# Tuning a nanobody against a Sodalis ankyrin repeat protein

Target, an ankyrin repeat domain-containing protein from Sodalis: MTIQILLNHNDIDINRGDQLGFTPLMRAAQGNHHAAIAELLTHPAIAINLRNISGMSALSLAVERGHTEAVQQLLSVAGVTIQQRDNAGRTPLTLAQHGRHPRIAALLERYAADAAVPR

Starting nanobody (VHH): DVQLVESGGGLVHPGGSLRLSCAASGRTIRRYGMGWFRQAPGKDREFVAAIRIFLGTTYYADSVQGRFTISRDNDKNSVYLQMNSLKPEDTAVYYCAAAERYIRRMTEEQFDYWGRGTQVTVSS

In silico complex, binder last:
């Protein structure tokens, strides 16, 4: 089922998870489908921080797979969280470090530093 | 909520330059898409320039490419529009806008917060 069909129906739940809790955004992020990610992220109802049955978000899945472009897209949205732990206690940063994705680790560290600026 | 205040508008001769500023308050813009739109008298509001603050990626309308530069200053929670080689056709009210969602198509619909605008007049 294509992402385009889902986006054309207002009564379709864009955030509907499958039996493993994978939403369309999670699948697009895991597969580095950057056009699908962009389309989904423009939708006003998109819930970017949902977690599948393993506790992984779309960001966690993109990080685990080393998909730098998908990570950049997800980090371009104001509401994305980078501190969620999956069911194994791993954050996106530890996933990037364990997977040896240094560009992704640097992006996550920069994003965290931007969020921590005191007011 | 993000509040946006534009400044730097004014009267300038053709070929001149102006720098518009958009100061944001309420929230940091570091994770937002920020943009400038303009509306000339009797015309629809049109896209001018945008920047994805986190990545620094910039976008320009064809009519301003090479003449205008959008930039960010995260320390001052601000974006700027440097406008060079100004033409009478650039005369408009310029609006700063901010998007929480991913900006893709550079349309008004993509932006959630808007300033009140600042007038730019390019006249002999």
């Amino acid at each position: 089922m294509t992402i385009q069909i889902l986006l054309n129906h207002n009564d379709i739940d864009i955030n509907r998870g499958d039996q493993l809790g994978f939403t369309p955004l999670m699948r697009a992020a895991q597969g580095n489908h950057h056009a699908a990610i962009a389309e989904l992220l423009t939708h006003p109802a998109i819930a970017i921080n949902l977690r599948n049955i393993s506790g992984m978000s779309a960001l966690s899945l993109a990080v685990e797979r080393g998909h730098t472009e998908a990570v950049q897209q997800l980090l371009s949205v104001a509401g994305v969280t980078i501190q969620q732990r999956d069911n194994a206690g791993r954050t996106p940063l530890t996933l990037a470090q364990h997977g040896r994705h240094p560009r992704i680790a640097a992006l996550l560290e920069r994003y965290a530093a931007d969020a921590a600026v005191p007011r | 909520d993000v509040q946006l205040v534009e400044s730097g508008g004014g009267l300038v001769h053709p070929g001149g330059s102006l720098r518009l500023s958009c100061a944001a308050s309420g929230r940091t813009i570091r994770r937002y898409g920020m943009g400038w739109f303009r509306q000339a008298p009797g015309k629809d509001r049109e896209f001018v320039a945008a920047i994805r603050i986190f990545l620094g990626t910039t976008y320009y309308a064809d009519s301003v490419q090479g003449r205008f530069t959008i930039s960010r200053d995260n320390d001052k929670n601000s974006v700027y529009l440097q406008m060079n080689s100004l033409k009478p056709e650039d005369t408009a009210v310029y609006y700063c806008a901010a998007a929480e969602r991913y900006i893709r198509r550079m349309t008004e619909e993509q932006f959630d917060y808007w300033g009140r605008g600042t007038q730019v007049t390019v006249s002999s």

The site covers the target's helical residues around Ala38–Thr42, Gln72–Ser76 and Leu107–Ala112, plus loops containing Pro44, Ala78 and Asp114–Arg119. Numbering is sequential along each chain, rather than by an antibody scheme.

All structures and binding outcomes here are computed, and none has been measured. Each trial is compared with the parent, meaning the best design so far.

## Trial 1: Arg101His

The predicted affinity of Arg101His is severely compromised. In the parent, this CDR3 arginine hydrogen-bonds to the backbone of target Thr42 and lies against Pro44. The variant has no reliable docked structure, but histidine is plausibly too short to do the same job.

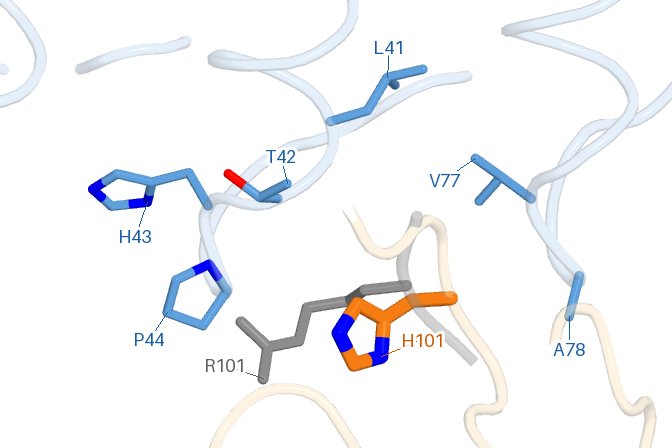
Arg101His overlaid on the parent's pose near target Thr42 and Pro44, with the old side chain gray, the new one orange and target residues blue. Throughout, dashed lines are the polar contacts of just the one model drawn; only those that persist from model to model count as bonds in the text.

## Trial 2: Arg31Gly

If we introduce Arg31Gly, we can expect much looser binding. This CDR1 arginine touches target Ala78, Tyr111 and Ala115 and hydrogen-bonds to Tyr111. Glycine removes the side chain, apparently without compensation in this parent, and no convincing complex emerges.

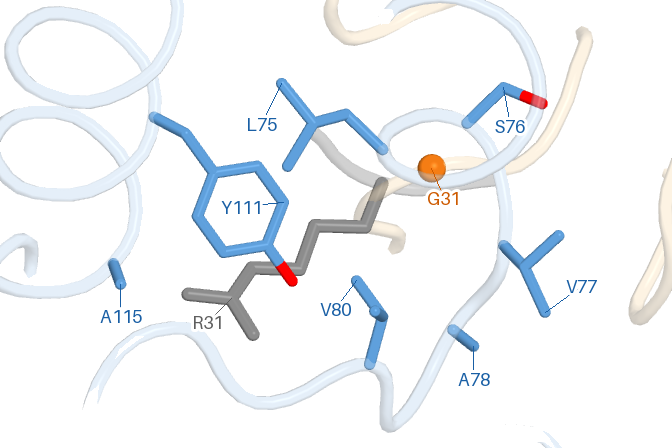
Arg31Gly with target Ala78, Tyr111 and Ala115.

## Trial 3: Arg30Ile

Arg30Ile is predicted to be a far weaker binder than the parent. Arg30, also in CDR1, rests against target Asp114 and Val117. The variant's placement is uncertain. Isoleucine could suit the valine, but offers no charge to complement the aspartate.

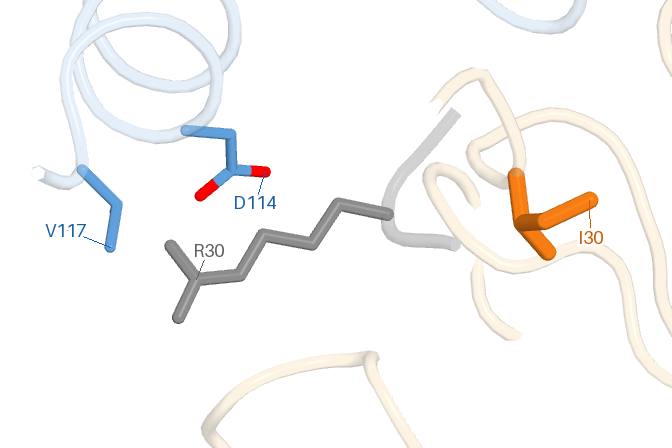
Arg30Ile overlaid on the parent's pose beside target Asp114 and Val117.

## Trial 4: Phe54Asp

In the Phe54Asp variant, modelled recognition of the target is much poorer. The CDR2 phenylalanine sits against target Leu75, Arg110 and Tyr111, with a backbone hydrogen bond to Arg110. Aspartate yields no dependable pose. Even with an arginine nearby, this patch probably needs nonpolar bulk more than a negative charge.

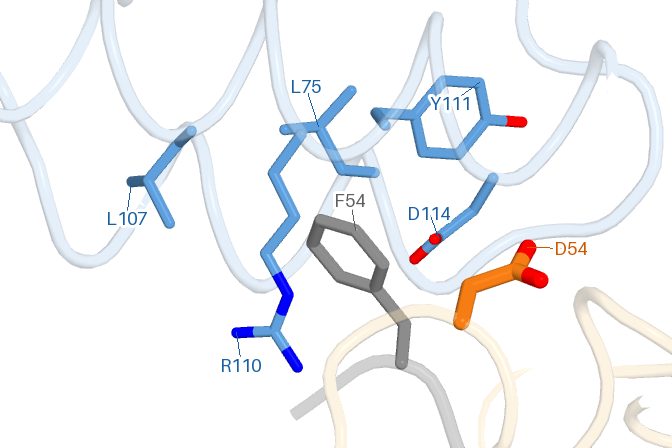
Phe54Asp among target Leu75, Leu107, Arg110 and Tyr111.

## Trial 5: Tyr32Met

Predicted affinity for Tyr32Met is improved, so it becomes the parent. The CDR1 tyrosine leans on target Ala78, whereas methionine makes no consistent target contact. The gain may be indirect, with a slimmer side chain letting the loop settle differently. In the new parent, binder Arg30 forms a salt bridge with target Asp114, and binder Arg31 a backbone hydrogen bond with target Ala78.

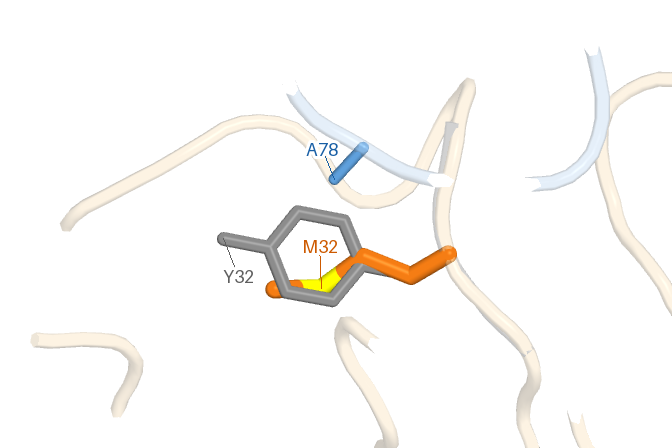
Tyr32Met beside target Ala78.

## Trial 6: Arg30Leu

With Arg30Leu introduced, the model predicts much looser binding and cannot place the nanobody reliably. Leucine would relieve the arginine's proximity to the like-charged target Arg119, but it cannot form the Asp114 salt bridge. As with isoleucine, a hydrophobic side chain seems a poor exchange.

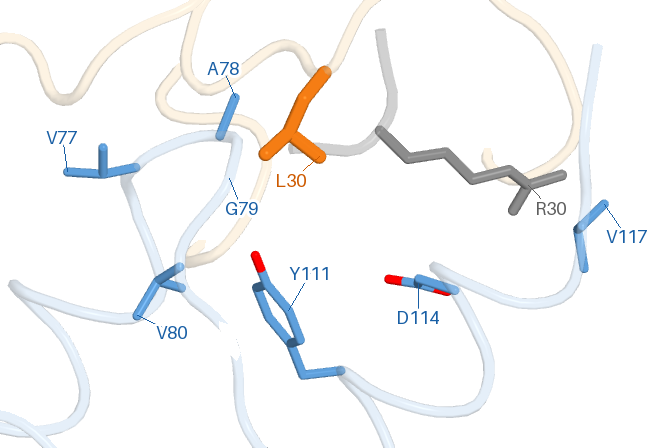
Arg30Leu overlaid on the parent's pose near target Tyr111, Asp114 and Val117.

## Trial 7: Arg31Ser

As a variant of the parent, Arg31Ser is expected to bind far more weakly. The arginine still spans target Ala78, Tyr111 and Ala115 and hydrogen-bonds to Tyr111. Serine is probably too short to preserve those contacts, though without a trustworthy pose that remains an inference.

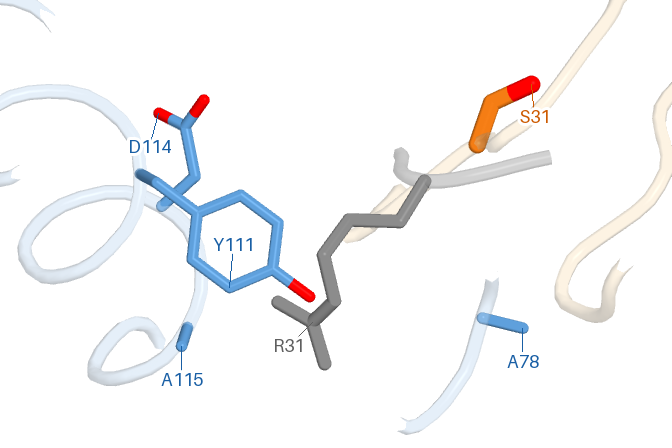
Arg31Ser with target Ala78, Tyr111 and Ala115.

## Trial 8: Arg104Val

In the Arg104Val variant, predicted recognition is about unchanged, and the parent stays. Valine keeps this CDR3 position's packing against target Ala38 and Thr42 but gives up the salt bridge to Glu39. Binder Tyr102 also loses contact with target Thr42. The bridge looks dispensable, perhaps because binder Arg105 can pair with the same glutamate.

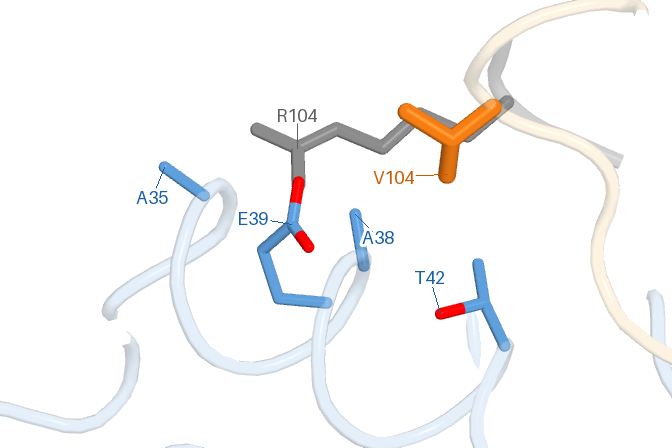
Arg104Val beside target Ala38, Glu39 and Thr42.

## Trial 9: Arg30Tyr

Computed affinity for Arg30Tyr is badly compromised, with no credible docking. Tyrosine is large and can donate a hydrogen bond, but it lacks arginine's flexibility and its positive charge for target Asp114. Size alone is apparently not enough here.

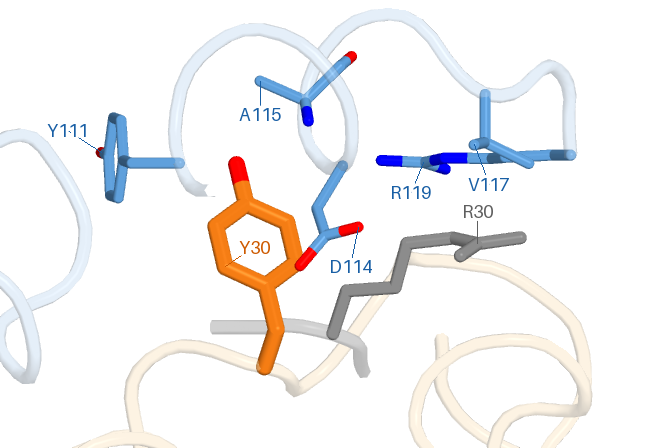
Arg30Tyr near target Asp114, Val117 and Arg119.

## Trial 10: Arg31Gly

If we introduce Arg31Gly into the Met32 parent, predicted binding is much tighter, and the substitution is carried forward. The arginine's contacts with target Ala78, Tyr111 and Ala115 give way to a backbone-to-backbone hydrogen bond between Gly31 and target Val77. Binder Arg30 trades its Asp114 salt bridge for packing on target Tyr111 and a hydrogen bond to that residue's backbone. Binder Met32 now reaches target Ala78.

The same substitution scores far worse alongside Tyr32, so its effect depends on its neighbour. Glycine may permit a close approach or backbone shape that serine does not, and that pays off with methionine next door but not tyrosine.

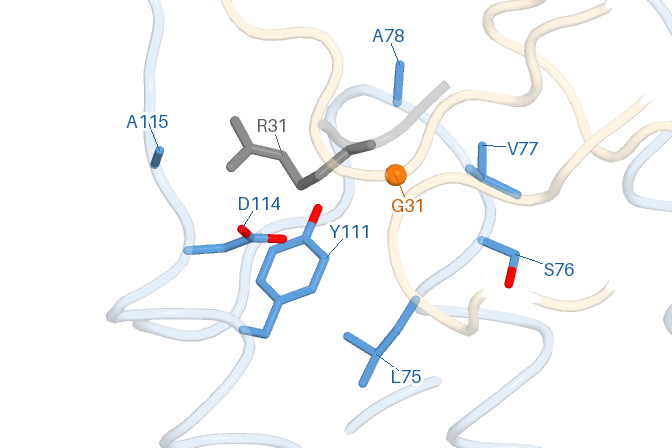
Arg31Gly with target Val77, Ala78 and Tyr111.

## Trial 11: Glu100Val

Glu100Val is predicted to be a weaker binder than the parent. Both residues at this CDR3 position touch target Ala78 and share a backbone hydrogen bond with it, so the direct contacts do not explain the drop. The cause may lie in CDR1, where Met32 loses target Ala78 and Arg30 picks up target Ala115.

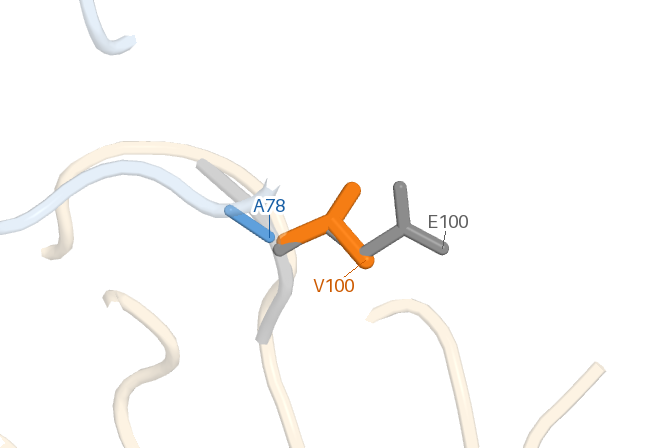
Glu100Val beside target Ala78.

## Trial 12: Arg27Asn

In the Arg27Asn variant, expected recognition is far poorer. This CDR1 arginine only grazes target Ala78, and asparagine makes no lasting contact. The larger changes are elsewhere. Binder Arg30 gains target Ala115 but loses its hydrogen bond to the Tyr111 backbone, while binder Met32 and Arg101 lose packing on target Ala78 and Thr42, respectively. Arg27 may help hold the loop in place.

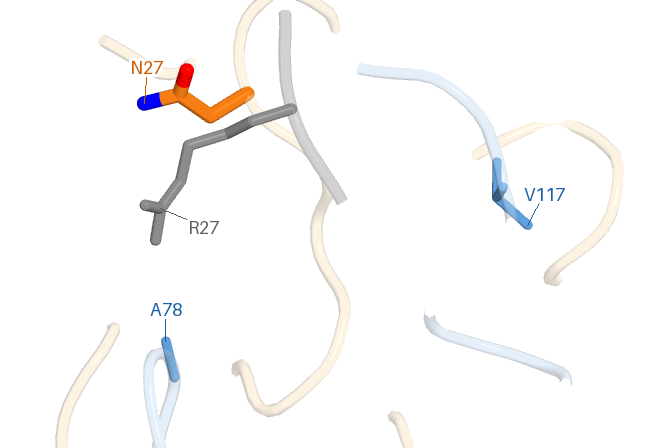
Arg27Asn near target Ala78 and Val117.

## Trial 13: Arg27Met

Predicted affinity for Arg27Met is also heavily compromised. Methionine keeps much of arginine's length but has no persistent target contact. Again, binder Met32 leaves target Ala78 and binder Arg30 gains target Ala115. The arginine's charged tip may matter for positioning CDR1, although these small shifts hardly explain so large a loss.

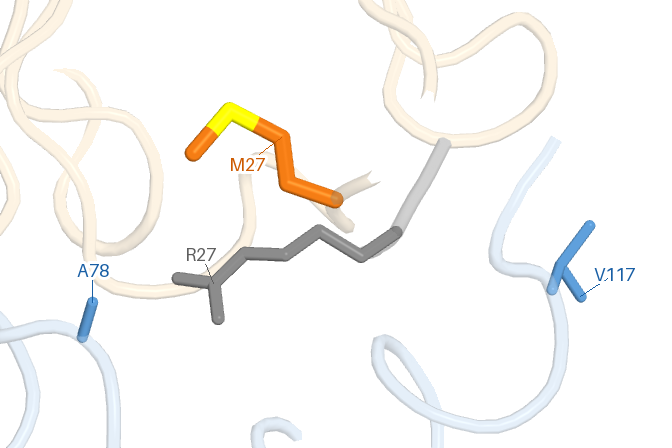
Arg27Met near target Ala78 and Val117.

## Trial 14: Leu55Trp

Introducing Leu55Trp gives much looser predicted binding. The CDR2 leucine touches only target Gln72, while tryptophan adds Leu75, Leu107 and a hydrogen bond to Ser76. However, binder Phe54 loses those same two leucines, and binder Arg101 loses its packing on target Thr42. The larger ring seems to crowd out a better-placed neighbour.

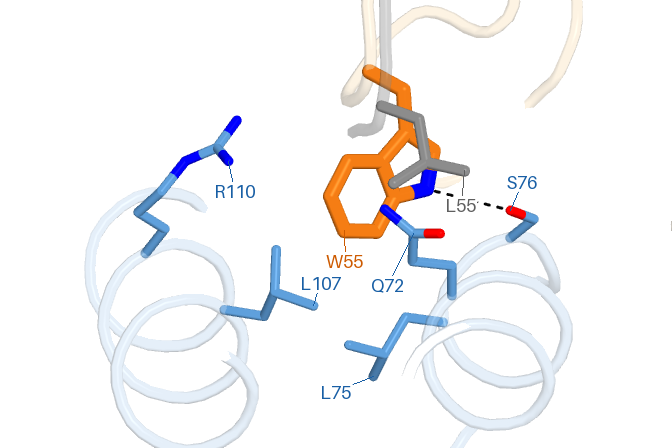
Leu55Trp among target Gln72, Leu75, Ser76 and Leu107.

## Trial 15: Arg104Leu

Arg104Leu is predicted to be a stronger binder than the parent and is kept. Like valine, leucine retains target Ala38 and Thr42 and drops the Glu39 salt bridge, while binder Tyr102 loses target Thr42. The contacts therefore do not distinguish the two substitutions. Leucine's longer reach may simply cover this helix surface better.

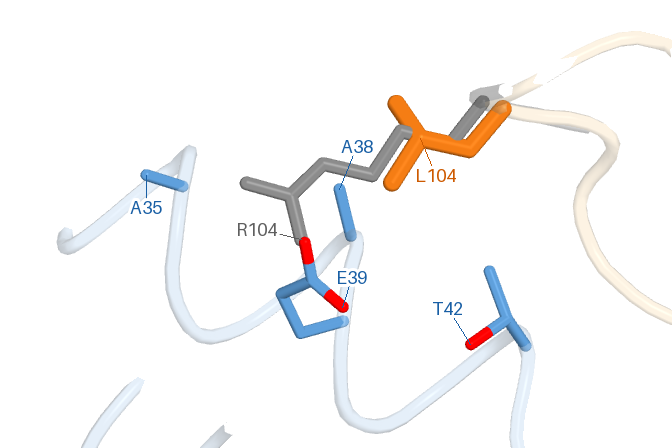
Arg104Leu beside target Ala38, Glu39 and Thr42.

## The resulting design

The best design is Arg31Gly + Tyr32Met + Arg104Leu, with a confidently modelled interface and far better predicted binding than the start.

Its sequence: DVQLVESGGGLVHPGGSLRLSCAASGRTIRGMGMGWFRQAPGKDREFVAAIRIFLGTTYYADSVQGRFTISRDNDKNSVYLQMNSLKPEDTAVYYCAAAERYILRMTEEQFDYWGRGTQVTVSS

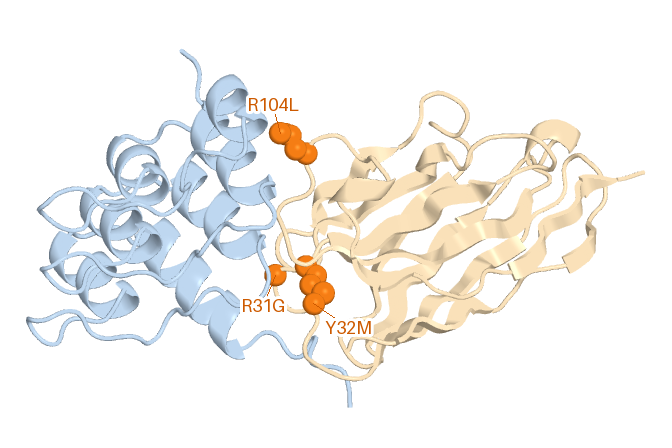
The final complex, with the target pale blue, the binder pale orange and the side chains that differ from the start as orange spheres.

## What this target wants

In CDR1, the predictions favor Gly31 paired with Met32, placing the binder's backbone against target Val77 and the methionine on Ala78. They favor arginine at binder position 30, which ends up hydrogen-bonding to the backbone of target Tyr111 and Ala112, and at position 27 despite its minimal contact.

In CDR2, they favor aromatic Phe54 on the target's Leu75, Leu107 and Tyr111 patch, with a modestly sized Leu55 beside it. In CDR3, they favor keeping Glu100 at target Ala78 and the long Arg101 at target Thr42, and placing nonpolar Leu104 over target Ala38 and Thr42.

Other modelled contacts go untested. Binder Tyr102 lies against target Ala38, Leu41, Gln73 and Ser76, and binder Arg105 pairs with target Glu39. Binder Ile29 and framework Asn77 meet the target's tail around Ala116, and framework Arg72 pairs with target Asp114.

The predictions argue against uncharged replacements at binder positions 27 and 30, serine at 31, glycine at 31 beside Tyr32, an acid at 54, tryptophan at 55, valine at 100 and histidine at 101.